User: My target is a bacterial transposase of the IS116/IS110/IS902 family, possibly just one domain: MKANYSYYITTDRLKRQQQRREELVATLSNEKKRLHHSQTNIDKESIERHIDFLEKEIKIIDKALNKTITTDKDLDEKANILETIPGIGKCLATKLVSFLPELGDRSYSSNQLSALVGIAPYAADSGKKQGKRFIRGGRKIPRDALYMAVLAGKKWFLYLKECYDRLVGKYKPKKVAIVACMRKLLELAHKLIQQKRSFVKSIKNEYKMTKKLA

My starting minibinder has 63 residues: MDDYSDDEYLELGEKLEKEFDELLEKGVPPLEIVKKQSKNGYLPGQFRDMFEDLKEFFKKYLN

Co-folded model of the target and the binder:
């Protein structure tokens, strides 16, 4: 096995850039909360200028992440395939490429990827209703991003909506259904990257569903 | 571990879905609803990226 020094630097750069981005987004969220607090006697214009600065900084980091990905042929191919999946946009695709490089690697099974993210199945999925944990350890950034994608996508994207509704129709807890859909999304992404195939055929069905909402 | 629970995210998501449906029924275009919801300052940062991806989807496929 040959480890390319350039590959290591590129992967480390992505992780550092994405980490900095997460920090900026958290700071931005806190400033927006301060703007909305009715009891604070804060200079509203100062807070608004800081929010504008943070948005600009996030845009700079996003451009740097995009440049790093698009100048690496393998990373660019992965990101492009991921972005064809309804529910995976540029933000989620970048997080997956940065923090789940094992995605598409034939030496990893979908179950192994689920374990790395912290969404592998365990005893709570056997029908028990007690307060069992549904998420165990794993990499937080890709896990949170997958959770948010399913949370939104279970309404808008047919393949996620069908998965979610089927499990809820079997009286599964909503959180169990969301985590199961996260595993399905991860498995789909893994297979498409391995096959170097886009999610082309299902876009027409997804578009009809969202066009109905227009 | 995390400051946020999955229950908190789920409840907030359900509130946002209900608001979206209400505005949609009143005839507000989906992209405009998502733009409005993404500006609310009470959302955890994880929702920001979700909304950015969702906005891009609506722009690309719904014009």
């Amino acid at each position: 096995m040959k480890a390319n020094y350039s590959y290591y630097i590129t992967t480390d750069r992505l992780k550092r850039q994405q980490q900095r981005r997460e920090e900026l987004v958290a700071t931005l969220s806190n400033e927006k909360k301060r703007l909305h607090h009715s009891q604070t006697n804060i200079d509203k214009e100062s807070i608004e200028r800081h929010i504008d600065f943070l948005e600009k900084e996030i845009k700079i980091i996003d451009k740097a992440l995009n440049k790093t990905i698009t100048t690496d042929k393998d990373l660019d191919e992965k990101a492009n395939i991921l972005e064809t999946i309804p529910g995976i946009g540029k933000c989620l695709a970048t997080k997956l490429v940065s923090f789940l490089p094992e995605l598409g690697d034939r030496s990893y099974s979908s179950n192994q990827l689920s374990a790395l993210v912290g969404i592998a199945p365990y005893a709570a999925d056997s029908g028990k209703k007690q307060g069992k944990r549904f998420i165990r350890g794993g990499r937080k950034i890709p896990r949170d991003a997958l959770y948010m994608a399913v949370l939104a996508g279970k309404k808008w994207f047919l393949y996620l909506k069908e998965c979610y509704d089927r499990l809820v129709g079997k009286y599964k807890p909503k959180k169990v259904a969301i985590v199961a859909c996260m595993r399905k999304l991860l498995e789909l992404a893994h297979k498409l990257i391995q096959q170097k195939r886009s999610f082309v055929k299902s876009i027409k069905n997804e578009y009809k569903m969202t066009k109905k909402l227009a | 571990m995390d400051d946020y629970s999955d229950d908190e995210y789920l409840e907030l998501g359900e509130k946002l879905e209900k608001e979206f449906d209400e505005l949609l029924e009143k005839g507000v275009p989906p992209l405009e609803i998502v733009k409005k919801q993404s500006k609310n300052g009470y959302l955890p940062g994880q929702f920001r990226d979700m909304f950015e991806d969702l906005k891009e989807f609506f722009k690309k496929y719904l014009n």

Where does it sit?

Advisor: On a mostly helical site, where the target's nonpolar Met148, Leu151 and Trp156 lie among many lysines. All structures and effects here come from computational prediction, without experimental confirmation.

User: Is the Q46H mutant predicted to bind more strongly than the start?

Advisor: Yes, more strongly, making it the running best. Like the glutamine, His46 rests against target Met148, but it adds a hydrogen bond to target Asp144, which may explain the gain.

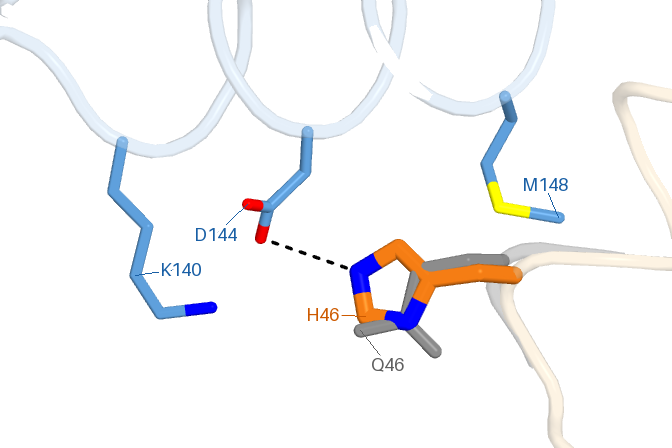
Q46H beside target Asp144 and Met148, with the old side chain gray, the new orange and target residues blue. These views use one predicted model apiece and draw its polar contacts as dashes; the description keeps to bonds found in a majority of the models.

User: How does G41F/Y42G bind compared with the running best?

Advisor: About equally in the prediction, so it is not kept. Removing binder Tyr42 sacrifices a hydrogen bond and packing with target His36, while Phe41 settles against target Lys32 and His36. One ring may substitute for the other.

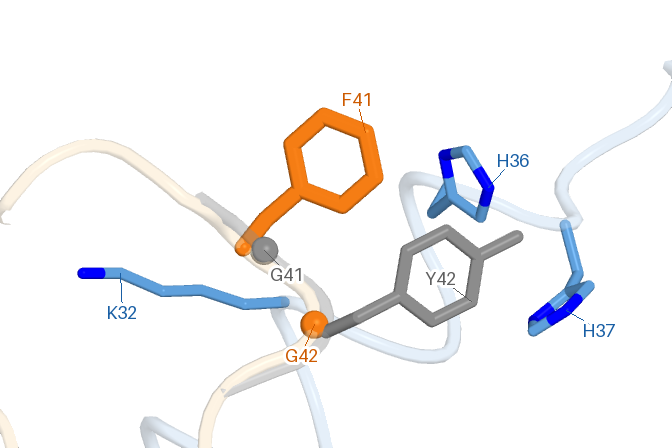
G41F/Y42G near target Lys32, His36 and His37.

User: Would L24K/G45S be a gain or a loss?

Advisor: A predicted gain, and both carry forward. Binder Leu24 has no lasting contact, whereas Lys24 hydrogen-bonds to the backbone of target Leu213 and Ala214. Ser45 loses glycine's backbone bond to target Ser29. Lysine seems the likelier contributor, though neither is tested alone.

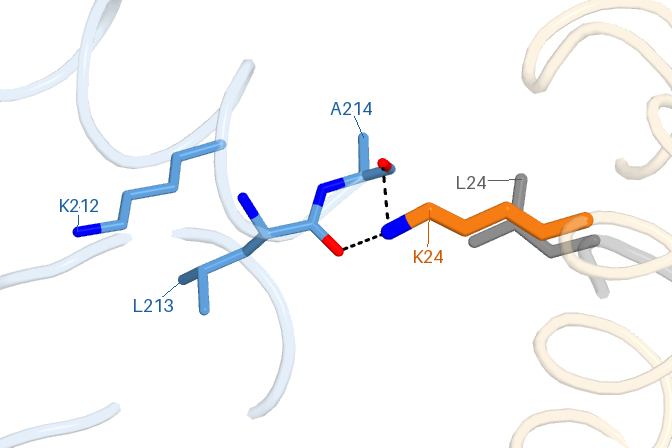
L24K near target Lys212, Leu213 and Ala214.

User: With Y4Q/K24L/H46N/D53W, would the binder hold on more firmly?

Advisor: No, far less firmly, as modelled, and its pose shifts. Binder Asp53 hydrogen-bonds to the target backbone from Gly89 to Leu92, while bulky tryptophan merely lies nearby. Leu24 forfeits lysine's bonds, Asn46 bonds to target Lys95 instead of Asp144, and position 4 stays uninvolved.

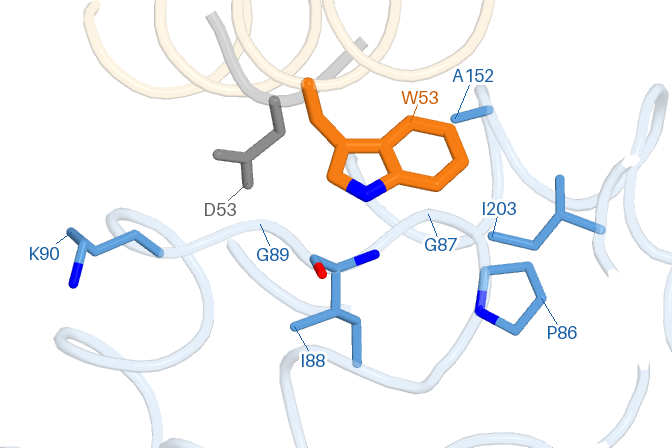
D53W near target Pro86, Gly87 and Gly89.

User: How does D6E/Y9L/M50Y/F57L look?

Advisor: Promising: predicted binding improves, and all four join the running best. The longer Glu6 forms salt bridges with target Arg143 and Lys175, and Tyr50 adds target Leu151 to methionine's contacts. Leu9 still meets target Met148, while Leu57 keeps target Pro86 but loses Phe157 and Thr210. Extra reach at 6 and 50 plausibly helps, but the credit cannot be divided.

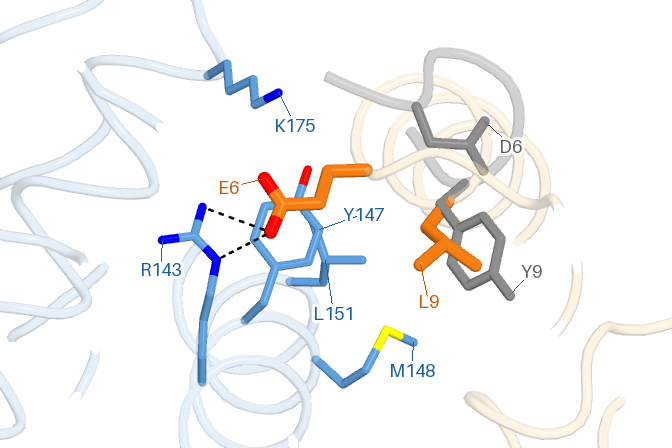
D6E/Y9L near target Arg143, Met148 and Lys175.

User: Is L57V/L62W expected to increase affinity?

Advisor: No; a decrease is expected. Val57 trades target Pro86 for Phe157, and Trp62 adds target Tyr207 and Lys211. Meanwhile binder Asp53 and Glu56 lose their bonds to the backbone of target Lys90, perhaps outweighing the added packing.

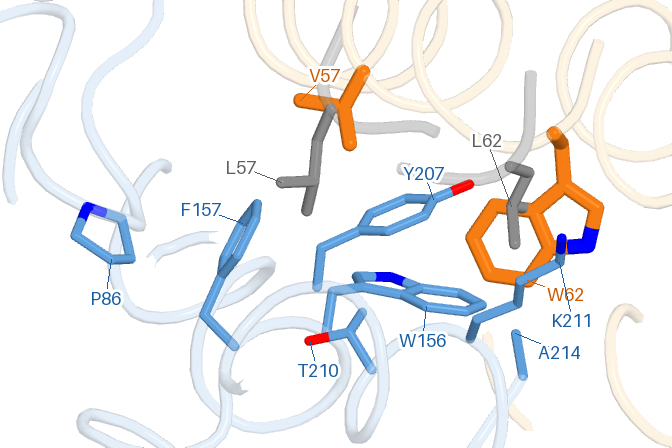
L57V/L62W near target Pro86, Phe157, Tyr207 and Lys211.

User: Is D7S/E17K/F47Y/R48E a stronger binder than the running best?

Advisor: No, it is predicted to be much weaker, with a shifted pose. The charge reversals at 17 and 48 break salt bridges to target Lys154 and Glu55, and Glu48's new bridge to target Lys32 apparently cannot compensate. Ser7 remains peripheral, and Tyr47 stays against target Met148.

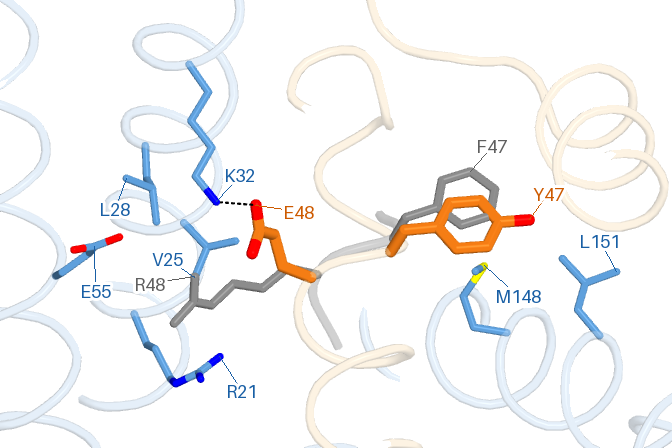
F47Y/R48E near target Lys32, Glu55 and Met148.

User: Describe how L10D/E17R/D49E/F58H binds by comparison.

Advisor: Far more weakly, by prediction. No reliable placement emerges, so the new contacts are unknown. Possibly aspartate is a poor fit where binder Leu10 meets target Leu151 and Ile178, and Arg17 repels target Lys154. Binder Asp49's salt bridges and Phe58's contact with target Trp156 are also at risk.

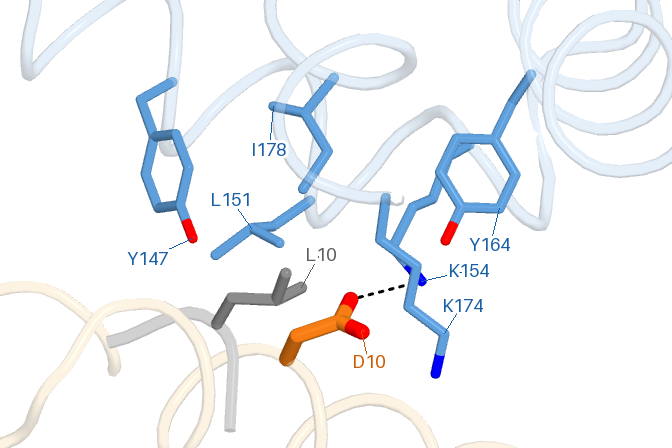
L10D with target Leu151, Lys174 and Ile178.

User: Would E6M/Y50I/E56W/Y61T be a gain or a loss?

Advisor: A large predicted loss. Uncharged Met6 cannot keep glutamate's salt bridges, Ile50 loses target Leu151, Trp56 leaves the interface, and Thr61 gives up target Pro86 and Thr210. Lost charge pairing and thinner packing probably both matter.

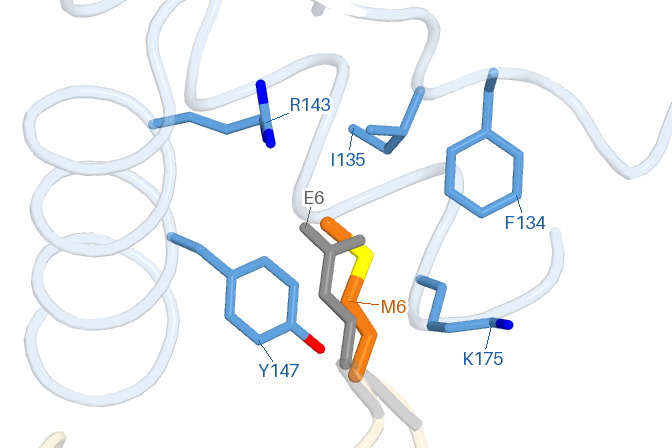
E6M near target Ile135, Arg143, Tyr147 and Lys175.

User: Would D7W/L43Y/S45Y/E56Q grip the target more firmly?

Advisor: No, the computed grip is much looser. Trp7 now leans on target Lys175 and Tyr45 on target Val25 and Ala26, while Tyr43 finds no partner. Gln56 replaces a like-charge encounter with target Glu83 with a hydrogen bond. Binder Glu6 and Leu9 lose some packing, but the contacts do not readily explain such a drop.

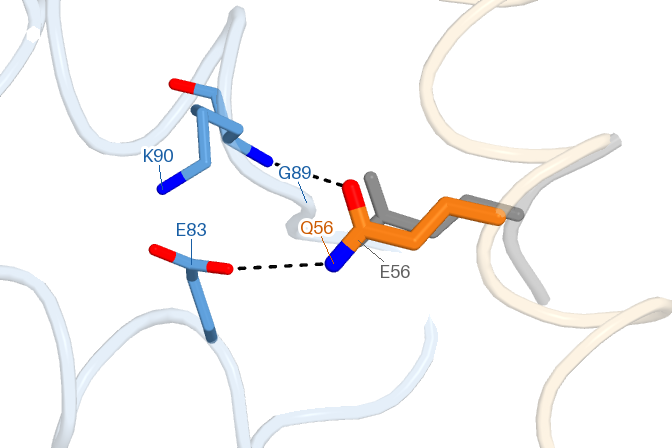
E56Q near target Glu83, Gly89 and Lys90.

User: How does F58M look for binding?

Advisor: Unremarkable: predicted binding is about unchanged, so Phe58 stays. Methionine loses target Ala214 but keeps Trp156, suggesting that a flexible nonpolar chain can replace the ring here.

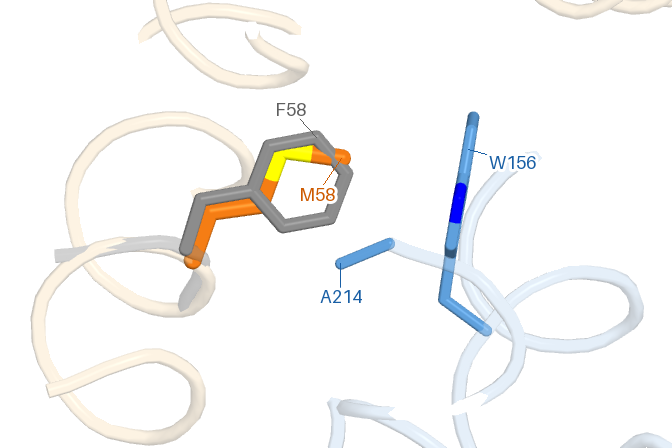
F58M near target Trp156 and Ala214.

User: Is E6N/D53N expected to raise affinity?

Advisor: No; it is expected to fall. Asn6 stays on target Tyr147 but lacks the salt bridges. Asn53 bonds to the target backbone at Gly89 instead of Lys90, Cys91 and Leu92. Carboxylates suit both basic side chains and backbone NH groups, so either lost charge could be responsible.

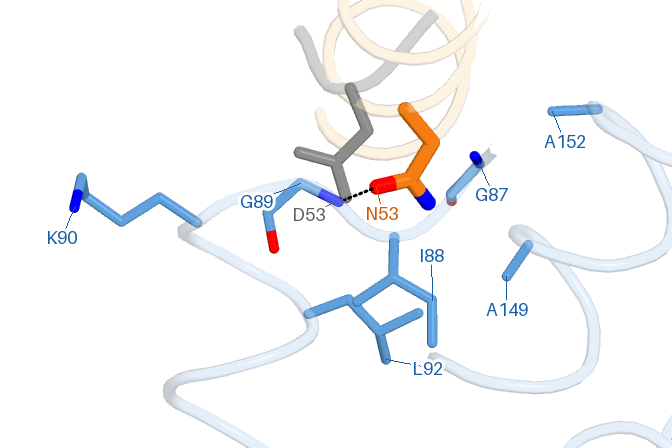
D53N near target Gly89, Lys90 and Leu92.

User: Is the L10E/H46N mutant stronger than the running best?

Advisor: No, weaker in the prediction. Glu10 keeps target Ile178 but loses Leu151 and Lys174, while Asn46, like histidine, touches target Met148. Position 10 seems to prefer nonpolar packing despite the nearby lysines, although Asn46 may share the blame.

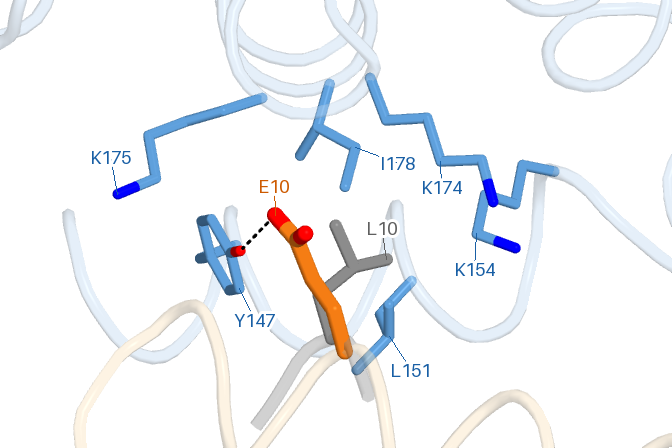
L10E near target Leu151, Lys174 and Ile178.

User: How does E14Q/K24I/R48Q/Y61F compare?

Advisor: It is modelled to bind far more weakly. Gln14 and Gln48 lose salt bridges to target Lys174 and Glu55, and the Ile24 side chain cannot hydrogen-bond to the target's tail. Phe61 keeps target Tyr207 but exchanges Pro86 and Thr210 for Lys211. The combined polar losses are a likely cause.

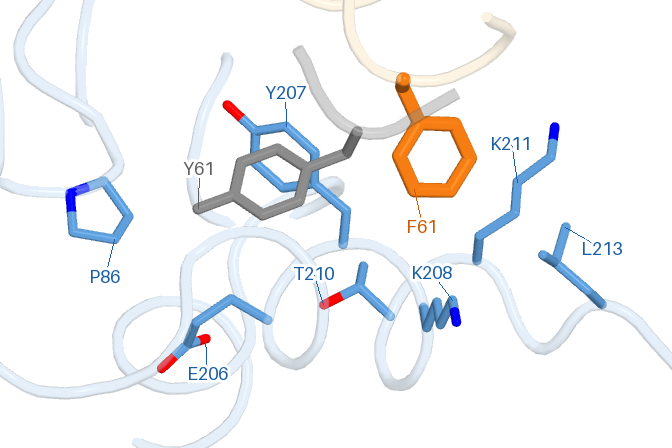
Y61F near target Pro86, Tyr207, Thr210 and Lys211.

User: Would G41N/F47M be a gain or a loss?

Advisor: A predicted loss. Asn41 touches target Lys32 but lacks glycine's backbone bond to target His36. Met47 keeps target Met148, while binder Glu6 loses its bonds to target Arg143 and Tyr147, so the cost may be partly indirect.

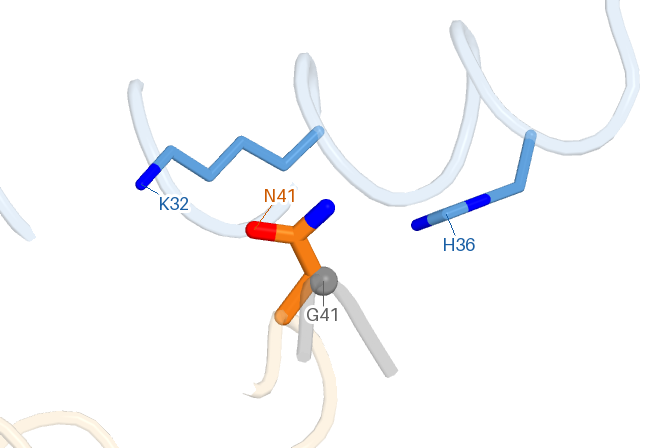
G41N near target Lys32 and His36.

User: Which design is best overall?

Advisor: The one carrying D6E/Y9L/L24K/G45S/Q46H/M50Y/F57L, with a confidently modelled interface and far better predicted binding than the start: MDDYSEDELLELGEKLEKEFDELKEKGVPPLEIVKKQSKNGYLPSHFRDYFEDLKELFKKYLN

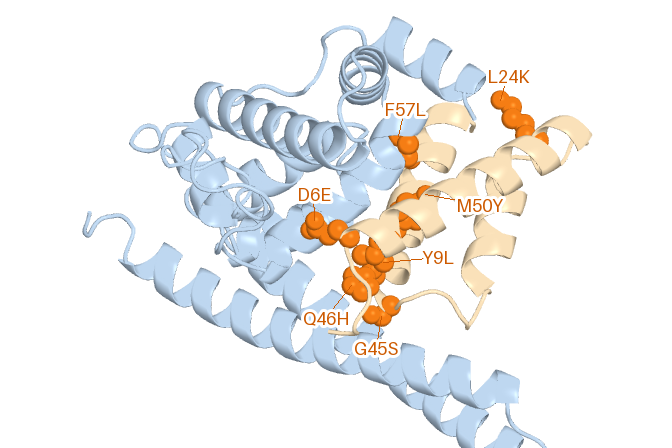
The final complex, with the target pale blue, the binder pale orange and side chains that differ from the start as orange spheres.

User: What does this target want from a binder?

Advisor: The predictions favor nonpolar packing supported by polar anchors, though most evidence comes from grouped mutations. Binder Leu10, Phe47 and Tyr50 cover the patch around target Met148 and Leu151, where histidine beats glutamine at binder position 46. Phenylalanine or methionine at 58 suits target Trp156.

The favored anchors are acids at binder positions 6, 14 and 17 facing basic target residues, Arg48 facing target Glu55, and Asp53 and Lys24 bonding to the target backbone. The predictions argue against neutralizing or reversing those charges, placing an acid at 10, or adding bulky rings merely to gain contact.